The target is an HPt domain-containing protein from Eggerthia catenaformis.

Target sequence: MNKYEQHGINYQEAMNRFFQDEDLYVSFLKKFPNDPSYNELIHALNKHDFVHAFEAAHKLKGVTGNLSLKTLYSNVCILVEELRCQNNTDYDRLMKPITSSYLKIIDFIHTL

Starting nanobody, numbered sequentially along the chain: EVQLVESGGGLVQAGGSLRLSCVASGILDDNSILAWYRQPPGNERDWVATIDSKRTAYADSVKGRFTVSRDNAKNTLYLQMNSLEPEDTATYYCWDMGRDIWGQGTLVTVSS

Folding the sequences together gives this model.
């Protein structure tokens, strides 16, 4: 298992999409820490602003899917559906795996 | 603001052909990386093809049957689909990878 797969990335999917060009993929991956969606999501949930929470989570889902961040993507998908349906649920509990996988991928990107 | 609009979807018999278009409202440049995705009914979006200024890449399931191209003068991304199979039935989306912008989708139905 290569270093990308060890950190929750679907590496074959990424390479298929990025012309088997690892340097190109890494260049897009390095932009991910600058994406504001995670912080916007945290801020919106703290204010109980579920409309903006949905928008931020949906953006985060898109960007994580585009970069093949499979673990974080999967966790965000669950939250997006709960917010879309306006379900009365424990969003703090859903955020725990999101925050954990987000921080892990940020740390990994900084090693590159 | 860049927007993407897909068109060209419809009903087609197995073995047939269809050409999808994706018109961008903004200017596509040499740094643009564009993609086609598809979402079969009841399933997740699957990657189909990626194109930049010089390179193309295809999912194994569509290689040899689908051709992605772009016309920067018309700000348009194309997907030529030949030898269509019922498994190709899906809503097809275009995506601007760098801007993280999706179109609204166009439905392709392939009948047996």
């Amino acid at each position: 298992m290569n270093k990308y797969e060890q950190h929750g990335i679907n590496y074959q999917e990424a390479m298929n999409r990025f012309f088997q060009d690892e340097d190109l993929y890494v260049s897009f991956l390095k932009k991910f820490p600058n994406d504001p969606s995670y912080n916007e999501l945290i801020h919106a949930l703290n204010k109980h602003d579920f409309v903006h929470a949905f928008e931020a989570a949906h953006k985060l889902k898109g960007v994580t899917g585009n970069l093949s961040l499979k673990t974080l993507y999967s966790n965000v998908c669950i939250l997006v559906e709960e917010l879309r349906c306006q379900n009365n649920t424990d969003y703090d509990r859903l955020m725990k795996p999101i925050t954990s996988s987000y921080l892990k991928i940020i740390d990994f990107i900084h090693t590159l | 603001e860049v927007q993407l609009v897909e068109s060209g979807g419809g009903l087609v018999q197995a073995g047939g052909s269809l050409r999808l278009s994706c018109v961008a409202s903004g200017i596509l440049d040499d740094n643009s990386i564009l993609a086609w995705y598809r979402q079969p009914p009841g399933n997740e979006r699957d990657w189909v093809a990626t194109i930049d200024s010089k390179r193309t890449a295809y999912a194994d399931s569509v290689k040899g049957r689908f051709t992605v191209s772009r016309d920067n003068a018309k700000n348009t991304l194309y997907l030529q689909m030949n030898s269509l199979e019922p498994e190709d039935t899906a809503t097809y989306y275009c995506w601007d990878m760098g801007r993280d912008i999706w179109g609204q989708g166009t439905l392709v139905t392939v009948s047996s």

Every structure and every binding effect described here is computed by a model, not measured in a laboratory.

### Trial 1: Arg55→Leu

The first mutation is Arg55→Leu, in CDR2 of the binder. In the template, meaning the best design so far, Arg55 lies against the target's Phe19 and forms a salt bridge with its Asp21. With Leu55 installed, the binder is predicted to prove inferior, so the template stays unchanged. The model cannot place Leu55 reliably. A likely reason is charge: leucine is uncharged and cannot pair with Asp21.

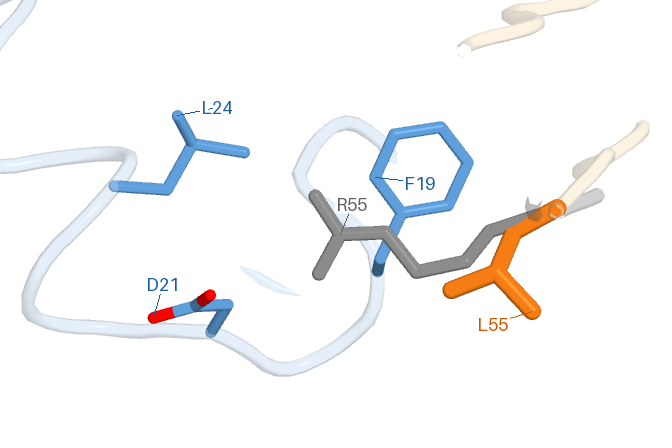
Close-up of Arg55→Leu, with the old side chain in gray, the new one in orange and the target's Phe19, Asp21 and Leu24 in blue. Throughout, dashed lines are the polar contacts of just the one model drawn; the description keeps to bonds found in a majority of the models.

### Trial 2: Ala57→Gly

Ala57, also in CDR2, rests on the target's Phe19. The candidate carries Ala57→Gly, which removes the side chain's only carbon. What follows for predicted binding is no clear net effect, and the template is kept. Gly57 makes only slight contact with the target's Asn16 and Phe19, and the hydrogen bond from the binder's Asp100 to the target's Asn66 disappears from the model. The small methyl group of Ala57 probably contributes little by itself.

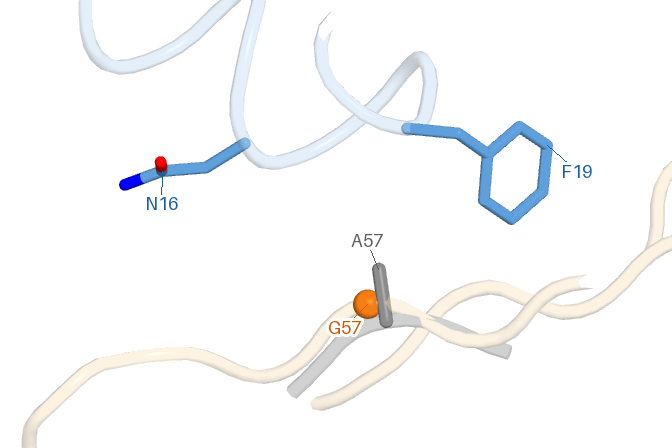
Close-up of Ala57→Gly beside the target's Asn16 and Phe19.

### Trial 3: Thr50→Tyr with Asp100→Ser

Two mutations arrive together. In CDR2, Thr50→Tyr replaces a side chain that hydrogen-bonds to the backbone of the target's Arg17 and touches Phe19. In CDR3, Asp100→Ser replaces one that hydrogen-bonds to the target's Asn66. The double variant is expected to lose affinity for the target, so neither mutation is carried forward. Neither new residue gets a dependable position in the model. Tyrosine is much larger than threonine and may not fit in its place, but this pair cannot show which mutation does the harm.

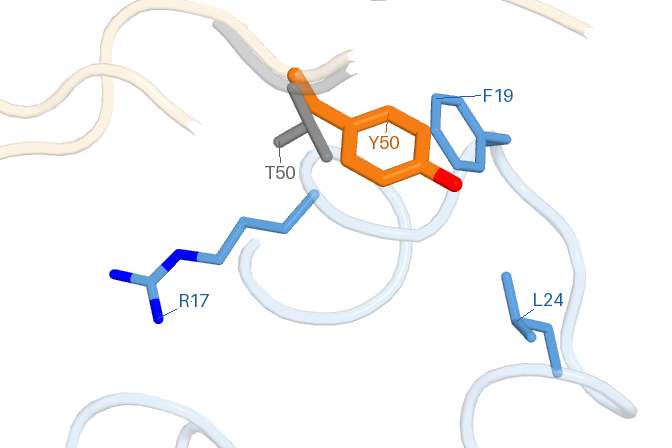
Close-up of Thr50→Tyr, laid onto the earlier design's pose, near the target's Arg17, Phe19 and Leu24.

### Trial 4: Asp52→Met with Ala57→Val

Both mutations fall in CDR2, at residues that contact the target's Phe19: Asp52→Met swaps a charged side chain for a long hydrophobic one, and Ala57→Val adds bulk. Following this pair, the target is predicted to be bound worse than by the template, which stays in place. The model settles on no trustworthy placement for Met52 or Val57. Extra bulk near Phe19 may be poorly tolerated, though the two contributions remain unseparated.

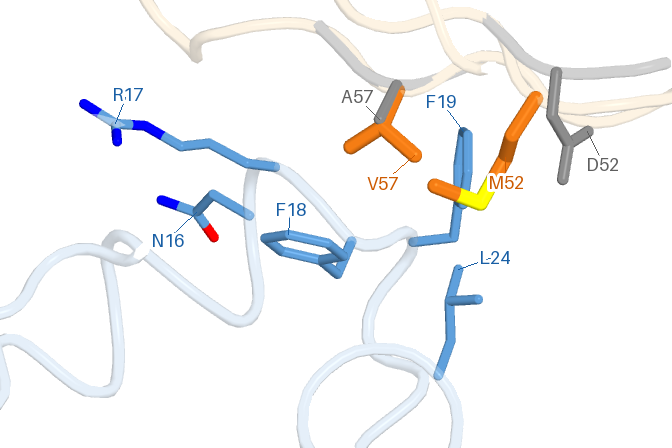
Close-up of Asp52→Met and Ala57→Val, laid onto the earlier design's pose, around the target's Asn16, Arg17, Phe18, Phe19 and Leu24.

### Trial 5: Asp100→Asn

Position 100 in CDR3 is changed again, this time alone: Asp100→Asn. The aspartate hydrogen-bonds to the target's Asn66. With Asn100 installed, the binder is predicted to prove superior, and it becomes the new template. Asn100 now hydrogen-bonds to the target's Asp35 and packs against Val63. Elsewhere, the binder's Tyr37 exchanges its hydrogen bond to Arg17 for one to Asn66, and Glu44 gains a salt bridge with Lys61. The likely benefit is the loss of a negative charge near the target's own negative Asp35.

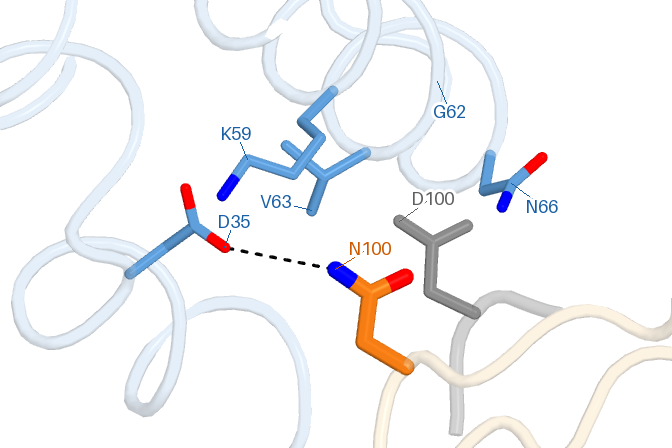
Close-up of Asp100→Asn near the target's Asp35, Lys59, Gly62, Val63 and Asn66.

### Trial 6: Thr50→Tyr

Thr50→Tyr returns, now as a single mutation on the new template. Thr50 still hydrogen-bonds to the backbone of the target's Arg17 and touches Phe19. What follows for predicted binding is severe impairment, and the template keeps its threonine. Tyr50 again lacks a credible placement. Because the mutation stands alone, the predicted loss belongs to it, and the size of tyrosine is a plausible cause.

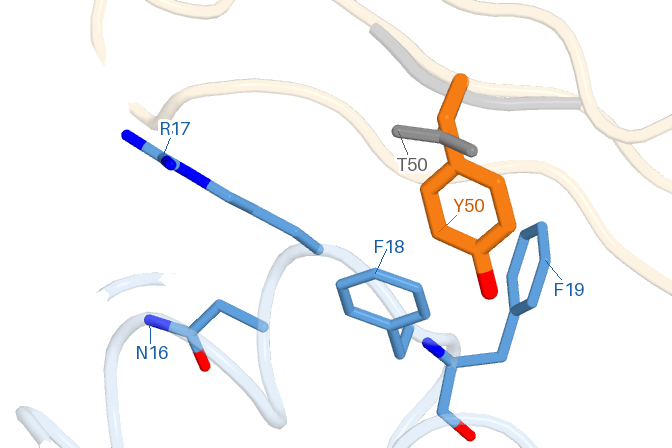
Close-up of Thr50→Tyr, laid onto the earlier design's pose, with the target's Asn16, Arg17, Phe18 and Phe19.

### Trial 7: Arg55→Glu

Arg55→Glu reverses the charge of the CDR2 residue that packs against the target's Phe19 and pairs with its Asp21. This variant is predicted to lose much of its affinity for the target, and the mutation is dropped. No reliable position emerges for Glu55. A negative side chain facing the negative Asp21 should be repelled where arginine is attracted, which fits the large predicted drop.

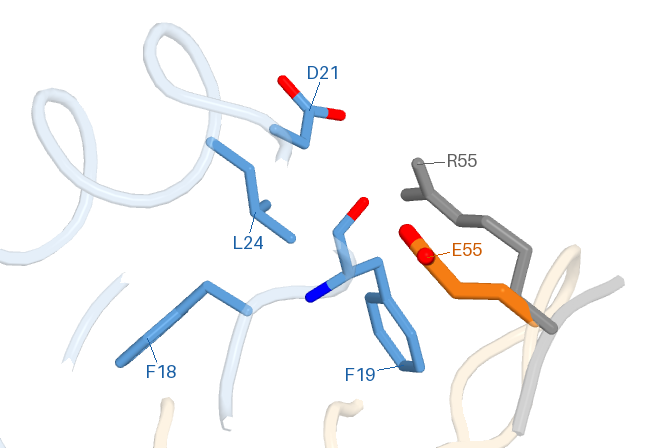
Close-up of Arg55→Glu, laid onto the earlier design's pose, near the target's Phe18, Phe19, Asp21 and Leu24.

### Trial 8: Ile33→Val with Gly98→Asn

Ile33→Val trims a CDR1 side chain that packs against the target's Leu24 and Phe28. Gly98→Asn gives a side chain to a CDR3 position that has only faint contact with the target's Phe28 and Lys31. Following both mutations, the target is predicted to be bound better than by the previous template, and the pair is carried forward. Val33 keeps Phe28 but gives up Leu24, Asn98 packs against Phe28, and the binder's Tyr37 regains a hydrogen bond to Arg17. The new contact from Asn98 may help, but the pair does not reveal how the gain is shared.

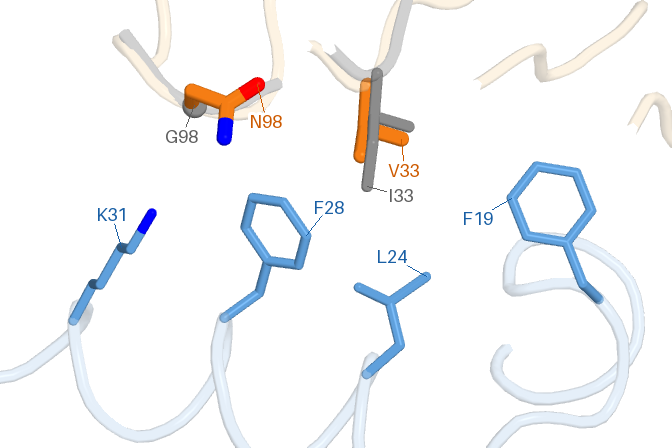
Close-up of Ile33→Val and Gly98→Asn around the target's Phe19, Leu24, Phe28 and Lys31.

### Trial 9: Asn98→Trp

Asn98, newly installed in CDR3, packs against the target's Phe28. The candidate replaces it with a large aromatic residue, Asn98→Trp. With Trp98 installed, the binder is predicted to prove inferior, so Asn98 remains. Trp98 touches more of the target, reaching Ser27 and Lys31 as well as Phe28, while the binder's Tyr37 loses its hydrogen bond to Arg17. The added contacts do not explain the result; the lost hydrogen bond may be part of it.

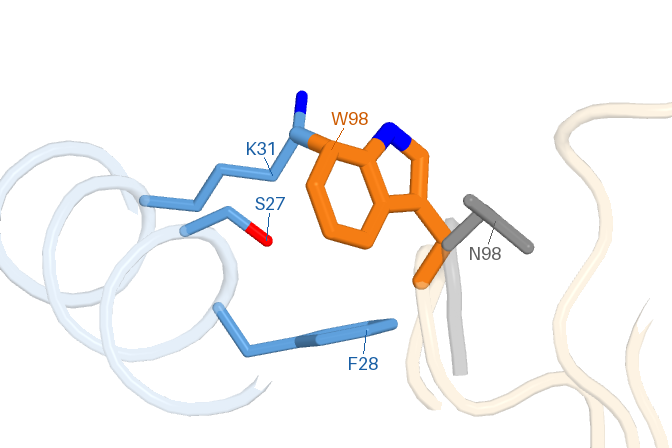
Close-up of Asn98→Trp beside the target's Ser27, Phe28 and Lys31.

### Trial 10: Met97→Phe

Met97, in CDR3, packs against the target's Phe18 and Phe28. The mutation is Met97→Phe, a flexible chain exchanged for an aromatic ring. What follows for predicted binding is a large enhancement, and Phe97 joins the template. It keeps both phenylalanines and adds contacts with the target's Asn66 and Leu67. Around it, the binder's Tyr37 packs on Asn66, Arg55 on Asp21 and Trp95 on Val63, although Tyr37 again loses its hydrogen bond to Arg17. An aromatic ring probably suits this largely hydrophobic surface better than methionine does.

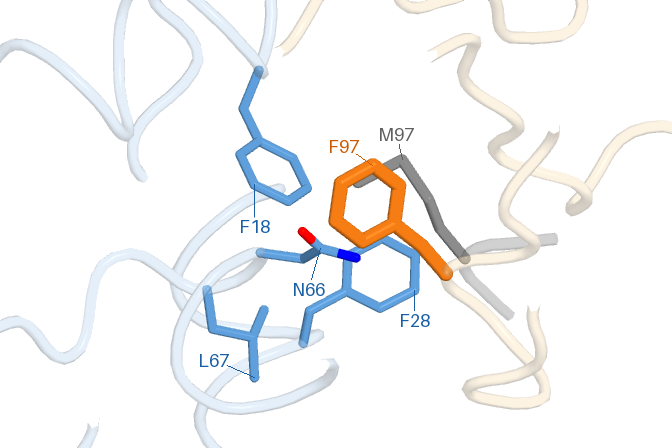
Close-up of Met97→Phe among the target's Phe18, Phe28, Asn66 and Leu67.

### Trial 11: Thr50→Lys with Arg55→Lys

Two CDR2 positions become lysine. Thr50→Lys replaces the hydrogen bond partner of Arg17's backbone, which also touches the target's Phe19. Arg55→Lys keeps the positive charge of a residue that packs on Phe19 and Asp21 and forms a salt bridge with the latter. The double variant is predicted to lose a great deal of affinity for the target, and the template stands. Neither lysine is placed with confidence. Lys50 would bring a positive charge close to the target's positive Arg17, a possible cause, but the mutations are not tested apart.

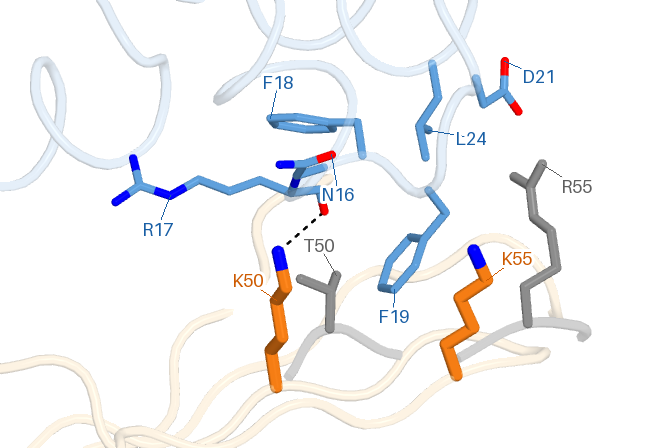
Close-up of Thr50→Lys and Arg55→Lys near the target's Asn16, Arg17, Phe18, Phe19, Asp21 and Leu24.

### Trial 12: Trp95→Leu with Asn100→Glu

Both mutations lie in CDR3. Trp95→Leu replaces an aromatic side chain packed on the target's Val63 and Asn66. Asn100→Glu replaces a residue that hydrogen-bonds to Asp35 and packs on Val63. Following these changes, the target is predicted to be bound worse than by the template, which is retained. Leu95 only grazes Asn66, Glu100 sits close to the like-charged Asp35, and the binder's Tyr37 no longer packs on Asn66. Lost aromatic packing and charge repulsion could each contribute, in unknown shares.

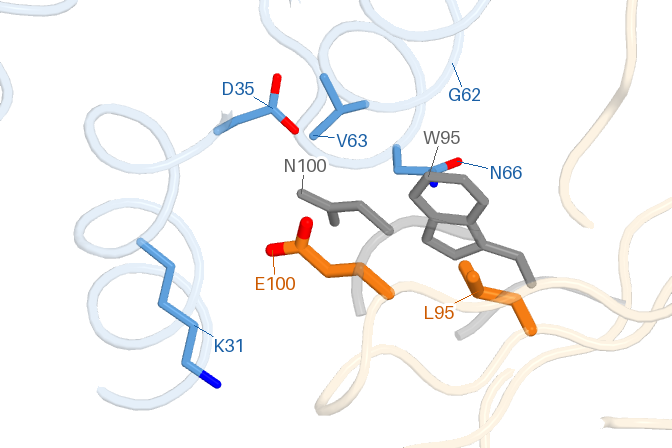
Close-up of Trp95→Leu and Asn100→Glu around the target's Lys31, Asp35, Gly62, Val63 and Asn66.

### Trial 13: Trp95→Ser

Trp95→Ser tests the same CDR3 tryptophan alone, replacing its broad packing on the target's Val63 and Asn66 with a small polar side chain. With Ser95 installed, the binder is predicted to prove far inferior, so Trp95 stays. Ser95 does form a hydrogen bond to Asn66, but the binder's Tyr37 loses its packing there and Asn100 loses its hydrogen bond to Asp35. One small polar contact probably cannot replace the surface that tryptophan covers.

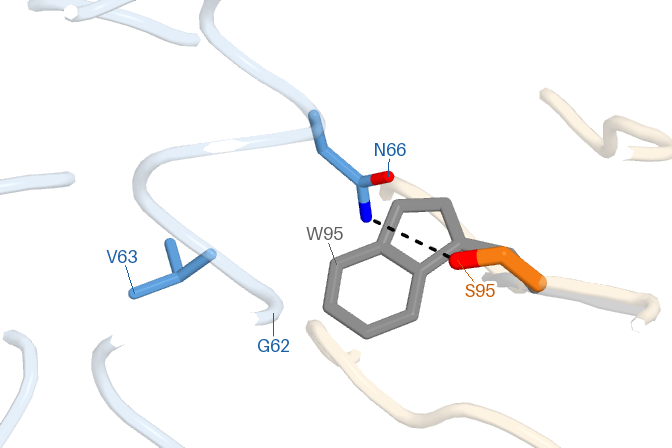
Close-up of Trp95→Ser near the target's Gly62, Val63 and Asn66.

### Trial 14: Phe97→Leu

Phe97 packs on the target's Phe18, Phe28, Asn66 and Leu67. Phe97→Leu keeps the position hydrophobic but removes the ring. What follows for predicted binding is severe impairment, and the mutation is not adopted. Leu97 still meets Phe18 and Phe28 but no longer reaches Asn66 or Leu67. The binder's framework residue Trp102 also shifts, leaving Asn66 for His58 and Lys59. Hydrophobicity alone seems insufficient here; the larger aromatic ring appears to matter.

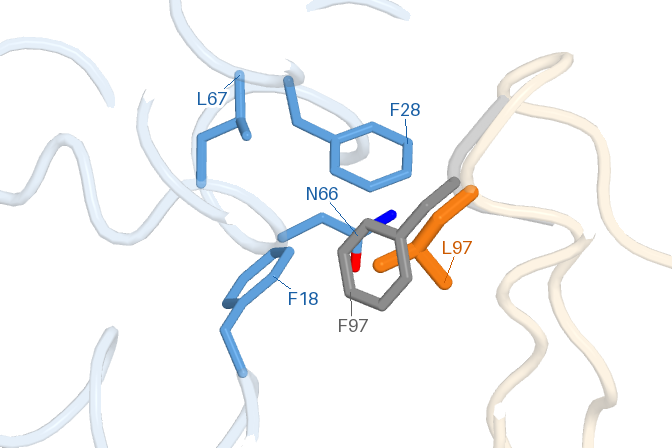
Close-up of Phe97→Leu with the target's Phe18, Phe28, Asn66 and Leu67.

### Trial 15: Ala57→Ser with Phe97→Gly

Ala57→Ser adds a hydroxyl group to the CDR2 residue resting on the target's Phe19, while Phe97→Gly removes the whole CDR3 side chain that packs on Phe18, Phe28, Asn66 and Leu67. The double variant is predicted to lose much of its affinity for the target, and the template is unchanged. Ser57 keeps Phe19 and gains a hydrogen bond to the backbone of Asn16. Gly97, however, has only marginal contact with Phe28, and the binder's Trp95 and Asn98 lose their packing on Val63 and Phe28 respectively. The missing ring is the likelier cause, though the pair does not prove it.

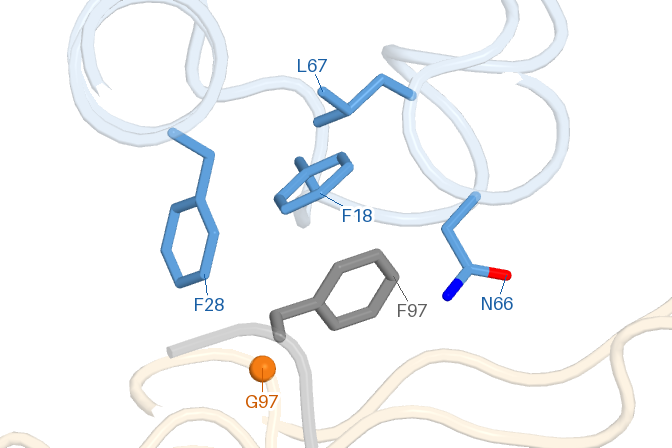
Close-up of Phe97→Gly near the target's Phe18, Phe28, Asn66 and Leu67.

### Trial 16: Phe97→Gly with Asn98→Gly

Two neighboring CDR3 side chains are removed: Phe97→Gly, at the residue packed on the target's Phe18, Phe28, Asn66 and Leu67, and Asn98→Gly, at the one packed on Phe28. Following both mutations, the target is predicted to be bound far worse than by the template, which is kept. Both glycines make only weak contact with Phe28 and Lys31. The binder's Trp95 gains Phe28 but loses Val63, and Asn100 also loses Val63. The loss of side-chain surface is a reasonable explanation, without dividing the blame.

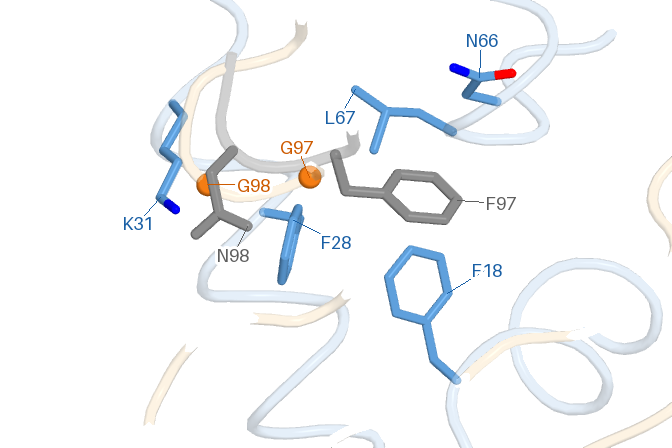
Close-up of Phe97→Gly and Asn98→Gly around the target's Phe18, Phe28, Lys31, Asn66 and Leu67.

### The final design

The best design is the template reached with Met97→Phe. It differs from the start by Ile33→Val, Met97→Phe, Gly98→Asn and Asp100→Asn, and is predicted to bind far better than the starting nanobody.

Final sequence: EVQLVESGGGLVQAGGSLRLSCVASGILDDNSVLAWYRQPPGNERDWVATIDSKRTAYADSVKGRFTVSRDNAKNTLYLQMNSLEPEDTATYYCWDFNRNIWGQGTLVTVSS

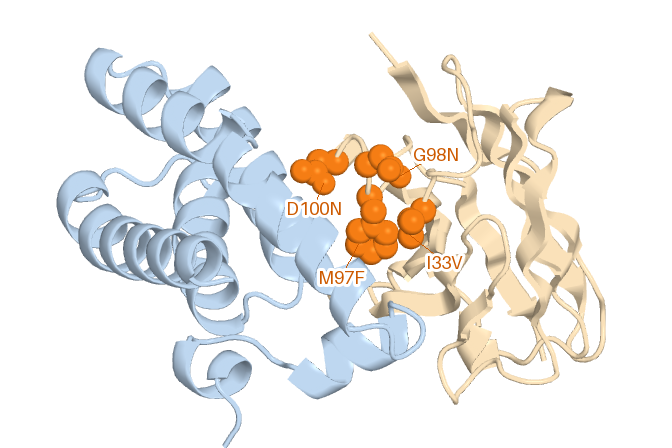
The whole final complex, with the target in pale blue, the binder in pale orange and the side chains that differ from the start as orange spheres.

### What this target wants from a binder

The predictions favor an aromatic CDR3 core. Phe97 belongs against the target's Phe18, Phe28, Asn66 and Leu67, where methionine and leucine both do worse. Trp95 should cover Val63 and Asn66; serine there is predicted to be very costly. Position 98 favors asparagine over tryptophan, although its advantage over glycine is seen only alongside other mutations.

Near the target's Asp35, position 100 favors a neutral asparagine over aspartate. Glutamate also looks unsuitable, but is tried only in a pair.

In CDR2, Arg55 suits Phe19 and the negative Asp21; leucine and glutamate are both predicted to weaken binding, and lysine is unresolved. Thr50 suits the backbone of Arg17, and tyrosine should be avoided. Position 57 accepts alanine or glycine about equally, while valine and serine are never tested alone. The separate roles of Asp52 and Val33 also remain open.